# Mutating a minibinder against ZapA

The target was the bacterial cell division protein ZapA.

Target sequence: MEEEKNIEINVFNRKYLFKIVDNIDKNKLDRIVSYIEKTINQYASKLLGKRTKEEILLLATLNITYDLLTLKDYSEEFKDKLFRQLVKLENECIN

Starting binder: MIVKYEFRGGEELVIERNGDKLKAEIRPPKNKEERRRARRPLSPEERERRMTAFFIAVLLALLA

Computed backbone of the complex, before any changes:
């Protein structure tokens, strides 16, 4: 049975609290959280005031996803499904 | 892997990754009647927070 973990992520000077249900090692999870924070805040440091937070988030997400898919050699089917799902979910979440 | 985030008002974003499949949904608050009676448009600030949480949740699901 997987345990629920609480994770705090700080971006745009706000704290976001997530719950994660998985078997992932806490140290690995902490590294993932740090990577996400660092990437988004680095984009923000360059682009906030020039781009909206939405544009910054989209850029960070696309770049991370591209690197992930390239490193792990995911199938074209998975790539298509993921990008379509992201667009669909963004629309559902915003509206 | 399941990532959850609670919005203001009690709605919950749930993103589930199973191998090559990613699923997402927004679960209503426990008191569904309360939500239906008082549904309001999101403010720009609330919309921004929901969008930020969404992208972070997607990234968590992808990287874990």
């Amino acid at each position: 049975m997987e345990e629920e973990k609480n994770i705090e992520i700080n971006v745009f000077n706000r704290k976001y609290l997530f719950k994660i249900v998985d078997n992932i090692d806490k140290n690995k999870l902490d590294r993932i959280v740090s990577y996400i924070e660092k990437t988004i805040n680095q984009y923000a440091s360059k682009l906030l005031g020039k781009r909206t937070k939405e544009e910054i988030l989209l850029l960070a997400t696309l770049n991370i996803t591209y690197d992930l898919l390239t490193l792990k050699d995911y199938s074209e089917e998975f790539k298509d499904k993921l990008f379509r799902q992201l667009v669909k979910l963004e629309n559902e979440c915003i509206n | 892997m399941i990532v959850k985030y609670e919005f203001r008002g009690g709605e919950e974003l749930v993103i589930e990754r199973n191998g090559d499949k990613l699923k997402a949904e927004i679960r209503p608050p426990k008191n569904k009647e309360e939500r239906r009676r008082a549904r309001r448009p999101l403010s720009p600030e609330e919309r921004e927070r929901r969008m930020t949480a969404f992208f972070i949740a997607v990234l968590l699901a992808l990287l874990a």

All structures here were computed rather than measured, so read every effect on binding as a prediction.

1. The first design made A53->W and L59->Q in the binder's second helix, where A53 touched target Y16 and L59 lay against target I36, T61 and I64. According to the structural model, the pair greatly decreased binding. W53 spread over target Y16, L17 and F18, apparently crowding out binder Y5. Q59 kept leucine's neighbors but put a polar amide in a largely nonpolar spot.

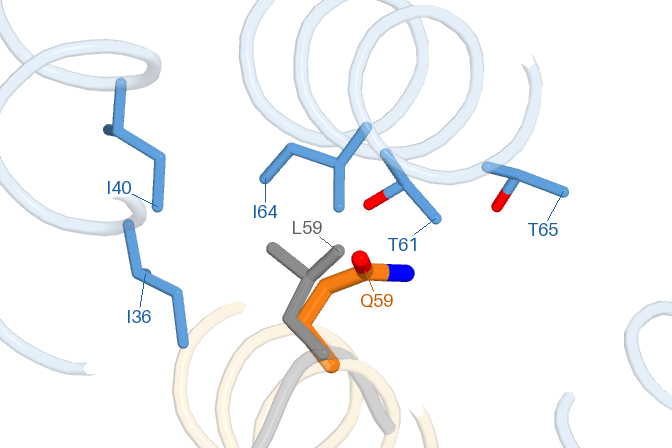
L59->Q beside target I36, T61 and I64, with the old side chain gray, the new one orange and target residues blue. Throughout, dashed lines are the polar contacts of just the one model drawn; the description keeps to bonds found in a majority of the models.

2. F54->Y and L63->V changed two helix residues: F54 touched target L89, E90 and C93, and L63 touched target I32, Y35, I36 and I64. With both mutations, predicted binding held steady, and the starting binder remained the incumbent. Y54 had no stable partner and V63 kept only I32; the contacts did not explain why this cost so little.

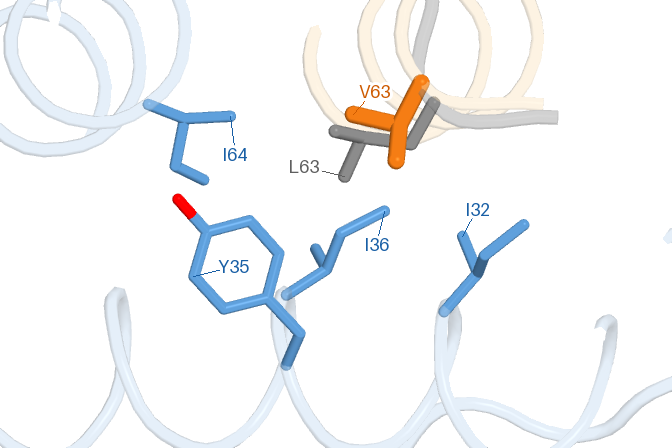
L63->V with target I32, Y35, I36 and I64.

3. Next came R49->Q and L62->V. Binder R49 sat against the similarly positive target R14, while L62 met target L82. The pair seemed to leave predicted affinity intact and was not kept. Q49 still touched R14, and V62 switched to target L68. Any relief from repulsion may have been offset by contacts lost elsewhere.

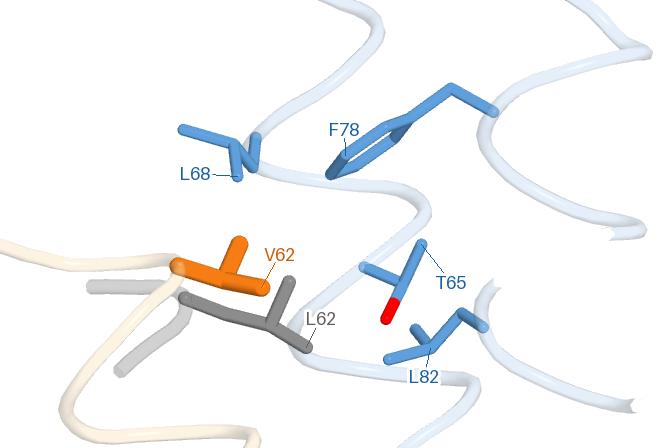
L62->V near target L68, F78 and L82.

4. G9->N altered a loop residue with no stable target contact, and R49->E reversed the charge facing target R14. According to the model, these mutations increased binding, and this design became the incumbent. N9 found no partner, and E49 only grazed target R14 and Y16. Removing the repulsion probably helped, though the loop mutation may have contributed.

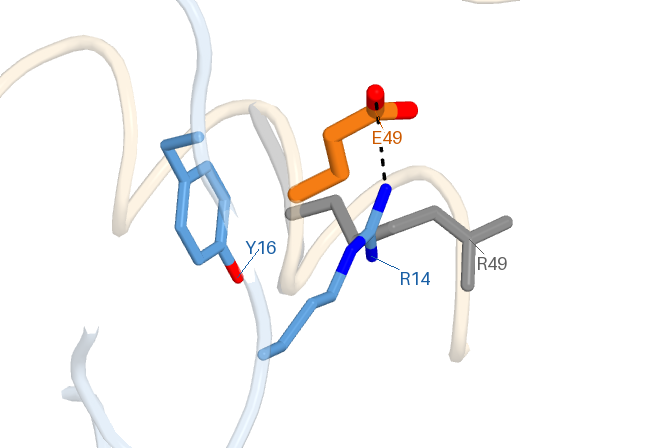
R49->E beside target R14 and Y16.

5. K21->R changed a third-strand residue that brushed target Q85, and A53->P replaced an alanine now touching target F18. With these, modeled binding held steady, so the incumbent stayed. P53 reached target Y16 and F18, but R21 approached the positive target K81, and binder E48 lost its salt bridge to target K53. The effects may have canceled.

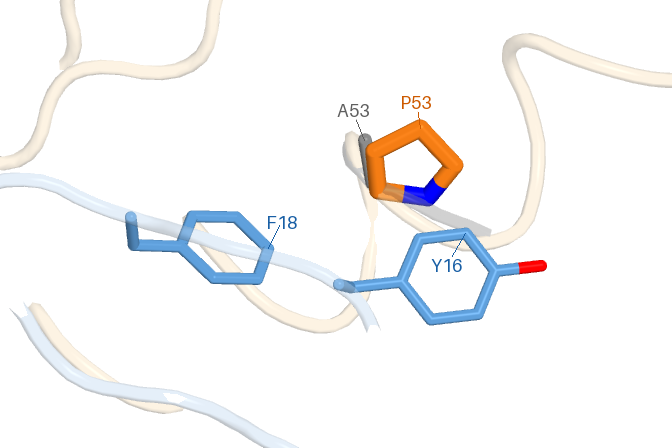
A53->P with target Y16 and F18.

6. This design combined R8->Y, A24->S and F54->Y. Loop residue R8 lay near target R14, while A24 and F54 shared target L89. Computed affinity seemed unchanged, and none was kept. Y8 had no lasting contact, S24 skimmed target Q85, and Y54 retained only L89. New hydrogen bonds elsewhere, to target S75 and N95, perhaps compensated for the thinner packing.

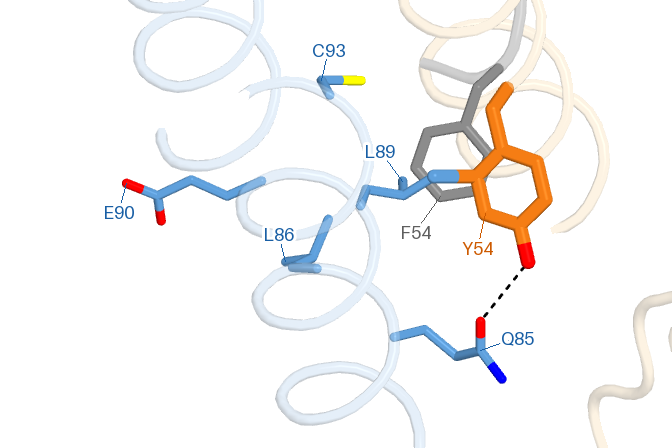
F54->Y near target L89, E90 and C93.

7. Y5->I, F55->N and V58->M came together. First-strand Y5 covered target Y16 through F18; helical F55 touched target L57, L58, T61 and E90; and V58 met target L86. The model left binding about where it was, and the incumbent stood. I5 kept the same partners, N55 hydrogen-bonded to T61, and M58 added target L89, possibly making up for the missing ring at 55.

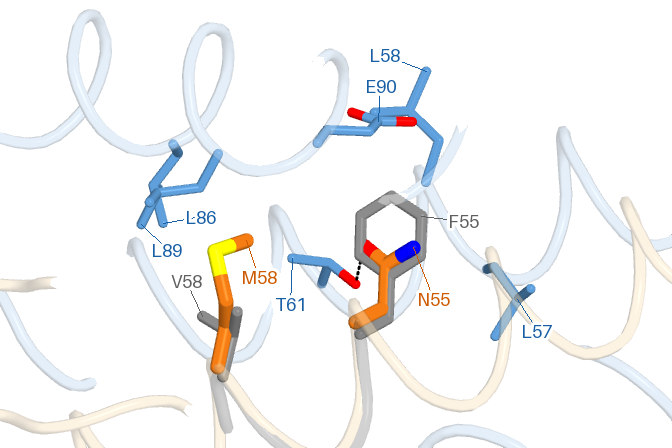
F55->N and V58->M with target L57, T61, L86 and L89.

8. The mutations were V3->Y, A24->F and M51->H. V3 rested on target F18 and I20, A24 on target L89, and M51 on target E54, L57 and I94. With all three, predicted binding weakened sharply. F24 kept L89, but Y3 lost F18, H51 lost L57, and binder L60 lost target I20. The bulky tyrosine may have disturbed how strand and helix fitted against the target.

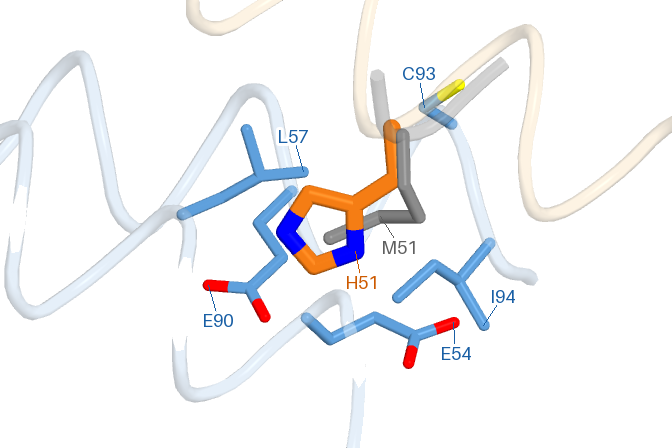
M51->H among target E54, L57 and I94.

9. F55->A and L59->Q changed helix residues a turn apart, both touching target T61 and its hydrophobic neighbors. The pair seemed to diminish predicted affinity. A55 reached only target L57, while Q59 stayed against target I36, T61 and I64. As in the first design, burying an amide was a plausible cost, here alongside lost packing.

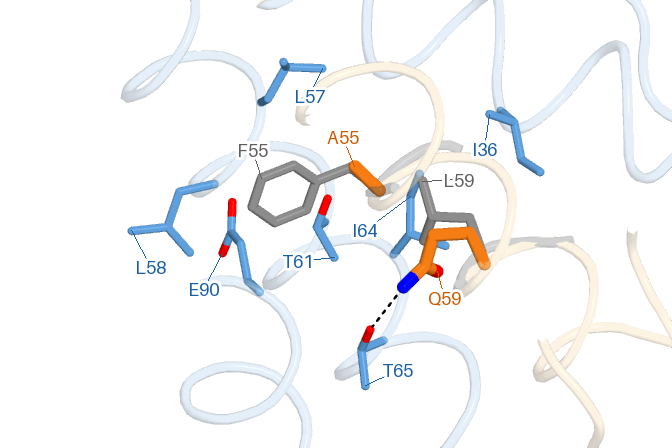
F55->A and L59->Q with target I36, L57, T61 and I64.

10. Next were K4->E, I26->D and E49->A. Binder K4 formed a salt bridge with target E4, I26 touched target C93, and E49 grazed target R14 and Y16. According to the model, the combination decreased binding. The binder's new E4 paired with target K19, but D26 sat near the negative target E92, and A49 offered R14 no countercharge. Those two changes probably outweighed any benefit.

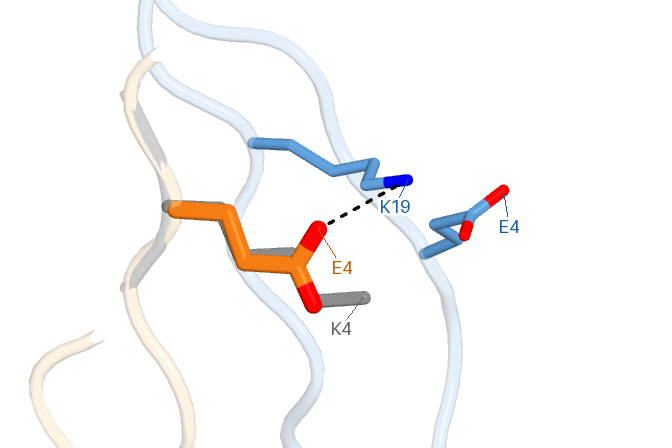
Binder K4->E beside target E4 and K19.

11. V3->Q and E49->Q put amides in place of the valine on target F18 and I20 and the glutamate near target R14. With these mutations, predicted binding weakened. Q49 touched R14 without complementing its charge. Q3 lost F18 and binder L60 lost I20, as with tyrosine at 3, suggesting that this spot preferred a small nonpolar residue.

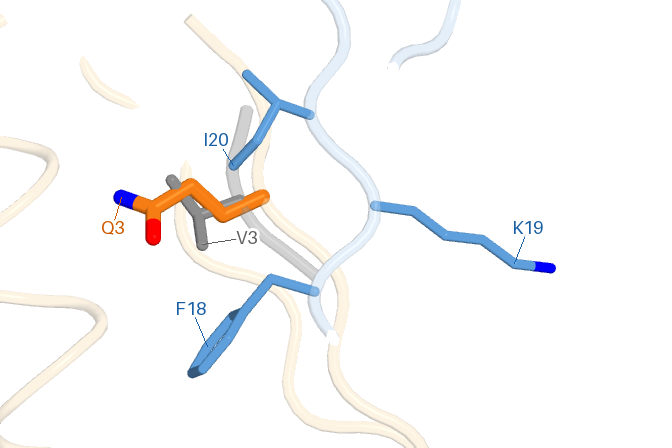
V3->Q with target F18, K19 and I20.

12. This design carried I2->N, K21->S and L63->M. I2 shared a backbone hydrogen bond with target V21, K21 brushed target Q85, and L63 nestled among target I32, Y35, I36 and I64. Modeled affinity seemed intact, and the incumbent was retained. S21 lost its light contact, but N2 kept the backbone bond and M63 kept leucine's partners, which likely explained the tolerance.

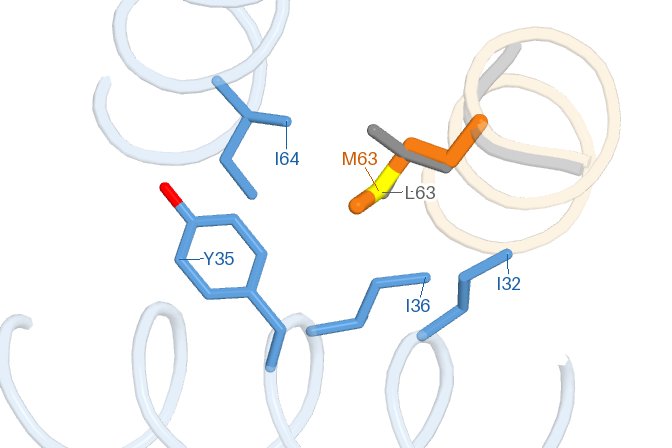
L63->M among target I32, Y35, I36 and I64.

13. K4->E returned with Y5->F and L60->I. Binder K4 paired with target E4, Y5 covered target Y16 through F18, and L60 touched target I7, I9, F18, I20 and I36. According to the model, the trio increased binding, giving a new incumbent. Binder E4 formed a salt bridge with target K19, F5 kept tyrosine's partners, and I60 retained only I20. Binder M1 gained a hydrogen bond to target D22 and contact with target I24, so the first strand may have seated better.

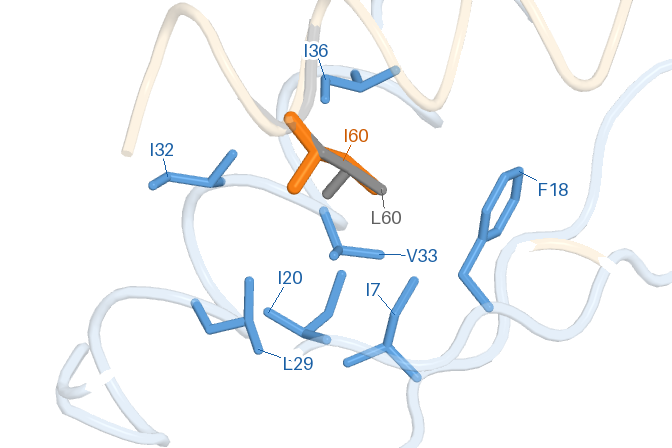
L60->I near target I7, F18, I20 and I36.

14. I2->L, E48->D and E49->M followed. I2 held its backbone bond to target V21, while E48 and, by now, E49 formed salt bridges with target K53 and R14, respectively. With these mutations, computed binding weakened. L2 preserved the backbone bond, but both bridges disappeared and binder M1 lost contacts. Either loss could have been responsible.

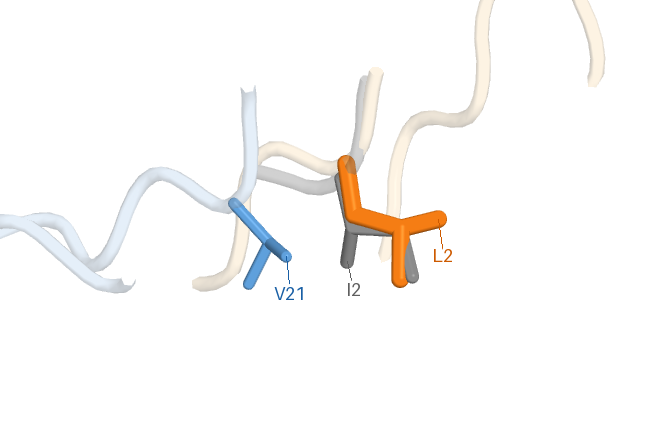
I2->L beside target V21.

15. This design made R8->D, I15->V and I60->L. R8 lay near target R14, second-strand I15 had no stable target contact, and I60 touched target I20. The set seemed to diminish predicted affinity. Yet D8 formed a salt bridge with R14 and L60 regained its broad packing, so the contacts did not explain the result.

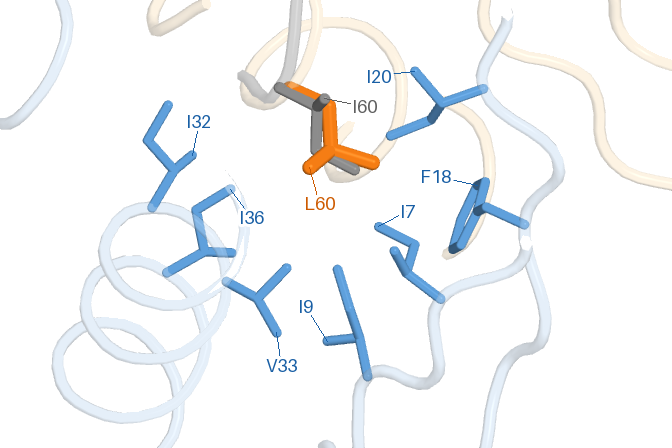
I60->L with target I7, I9, F18, I20 and I36.

16. The mutations were E4->P, L22->Y and L62->F. Binder E4 held target K19 through both backbone and charge, L22 had a backbone hydrogen bond to target Q85, and L62 touched target L82. According to the model, binding decreased greatly. F62 added target L68, but Y22 lost Q85 and P4 lost both bonds to K19. Proline lacks a backbone amide hydrogen and probably disrupted the strand pairing.

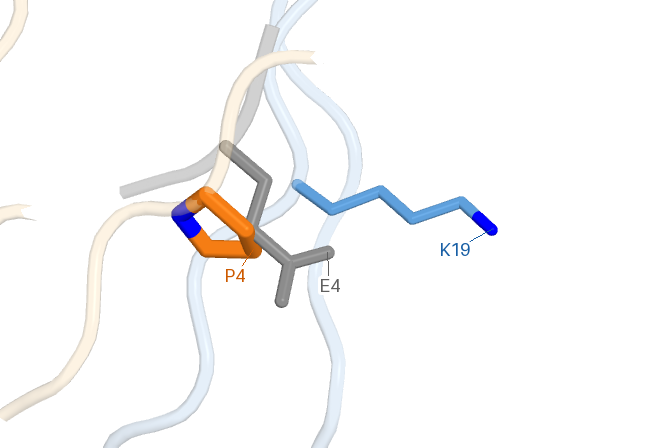
Binder E4->P beside target K19.

The best design overall was design 13, predicted to bind far better than the start. It carried G9->N and R49->E from design 4, plus K4->E, Y5->F and L60->I.

Final binder: MIVEFEFRNGEELVIERNGDKLKAEIRPPKNKEERRRARRPLSPEEREERMTAFFIAVLIALLA

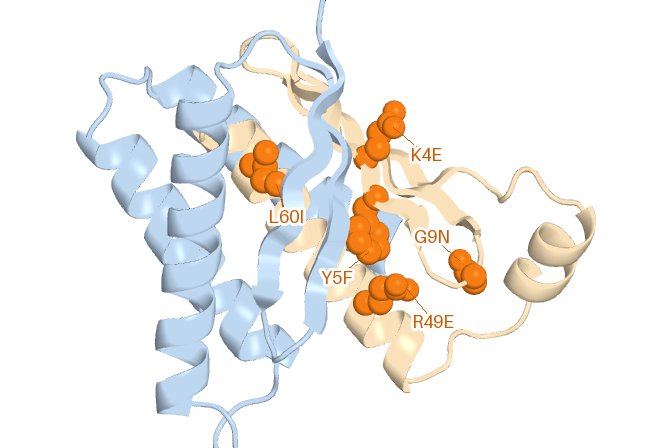
The final complex, with the target pale blue, the binder pale orange and side chains that differ from the start as orange spheres.

The predictions favored a binder that gripped ZapA with both a strand and a helix. On the strand, binder positions 2 and 4 made backbone bonds to target V21 and K19. Position 3 suited a small hydrophobe against target F18 and I20, while position 5 accepted tyrosine, phenylalanine or isoleucine. On the helix, F54, F55, I56, V58, L59, I60, L62 and L63 supplied the nonpolar surface. Leucine appeared preferable at 59 and possibly isoleucine at 60, whereas 54, 58 and 63 tolerated substitution.

Around that core, the predictions favored glutamates at binder 4, 48 and 49, facing target K19, K53 and R14. They disfavored designs with proline at 4, tyrosine or glutamine at 3, aspartate at 26, tryptophan at 53 or glutamine at 59. Because every design combined mutations, each of these single-position preferences remains an inference.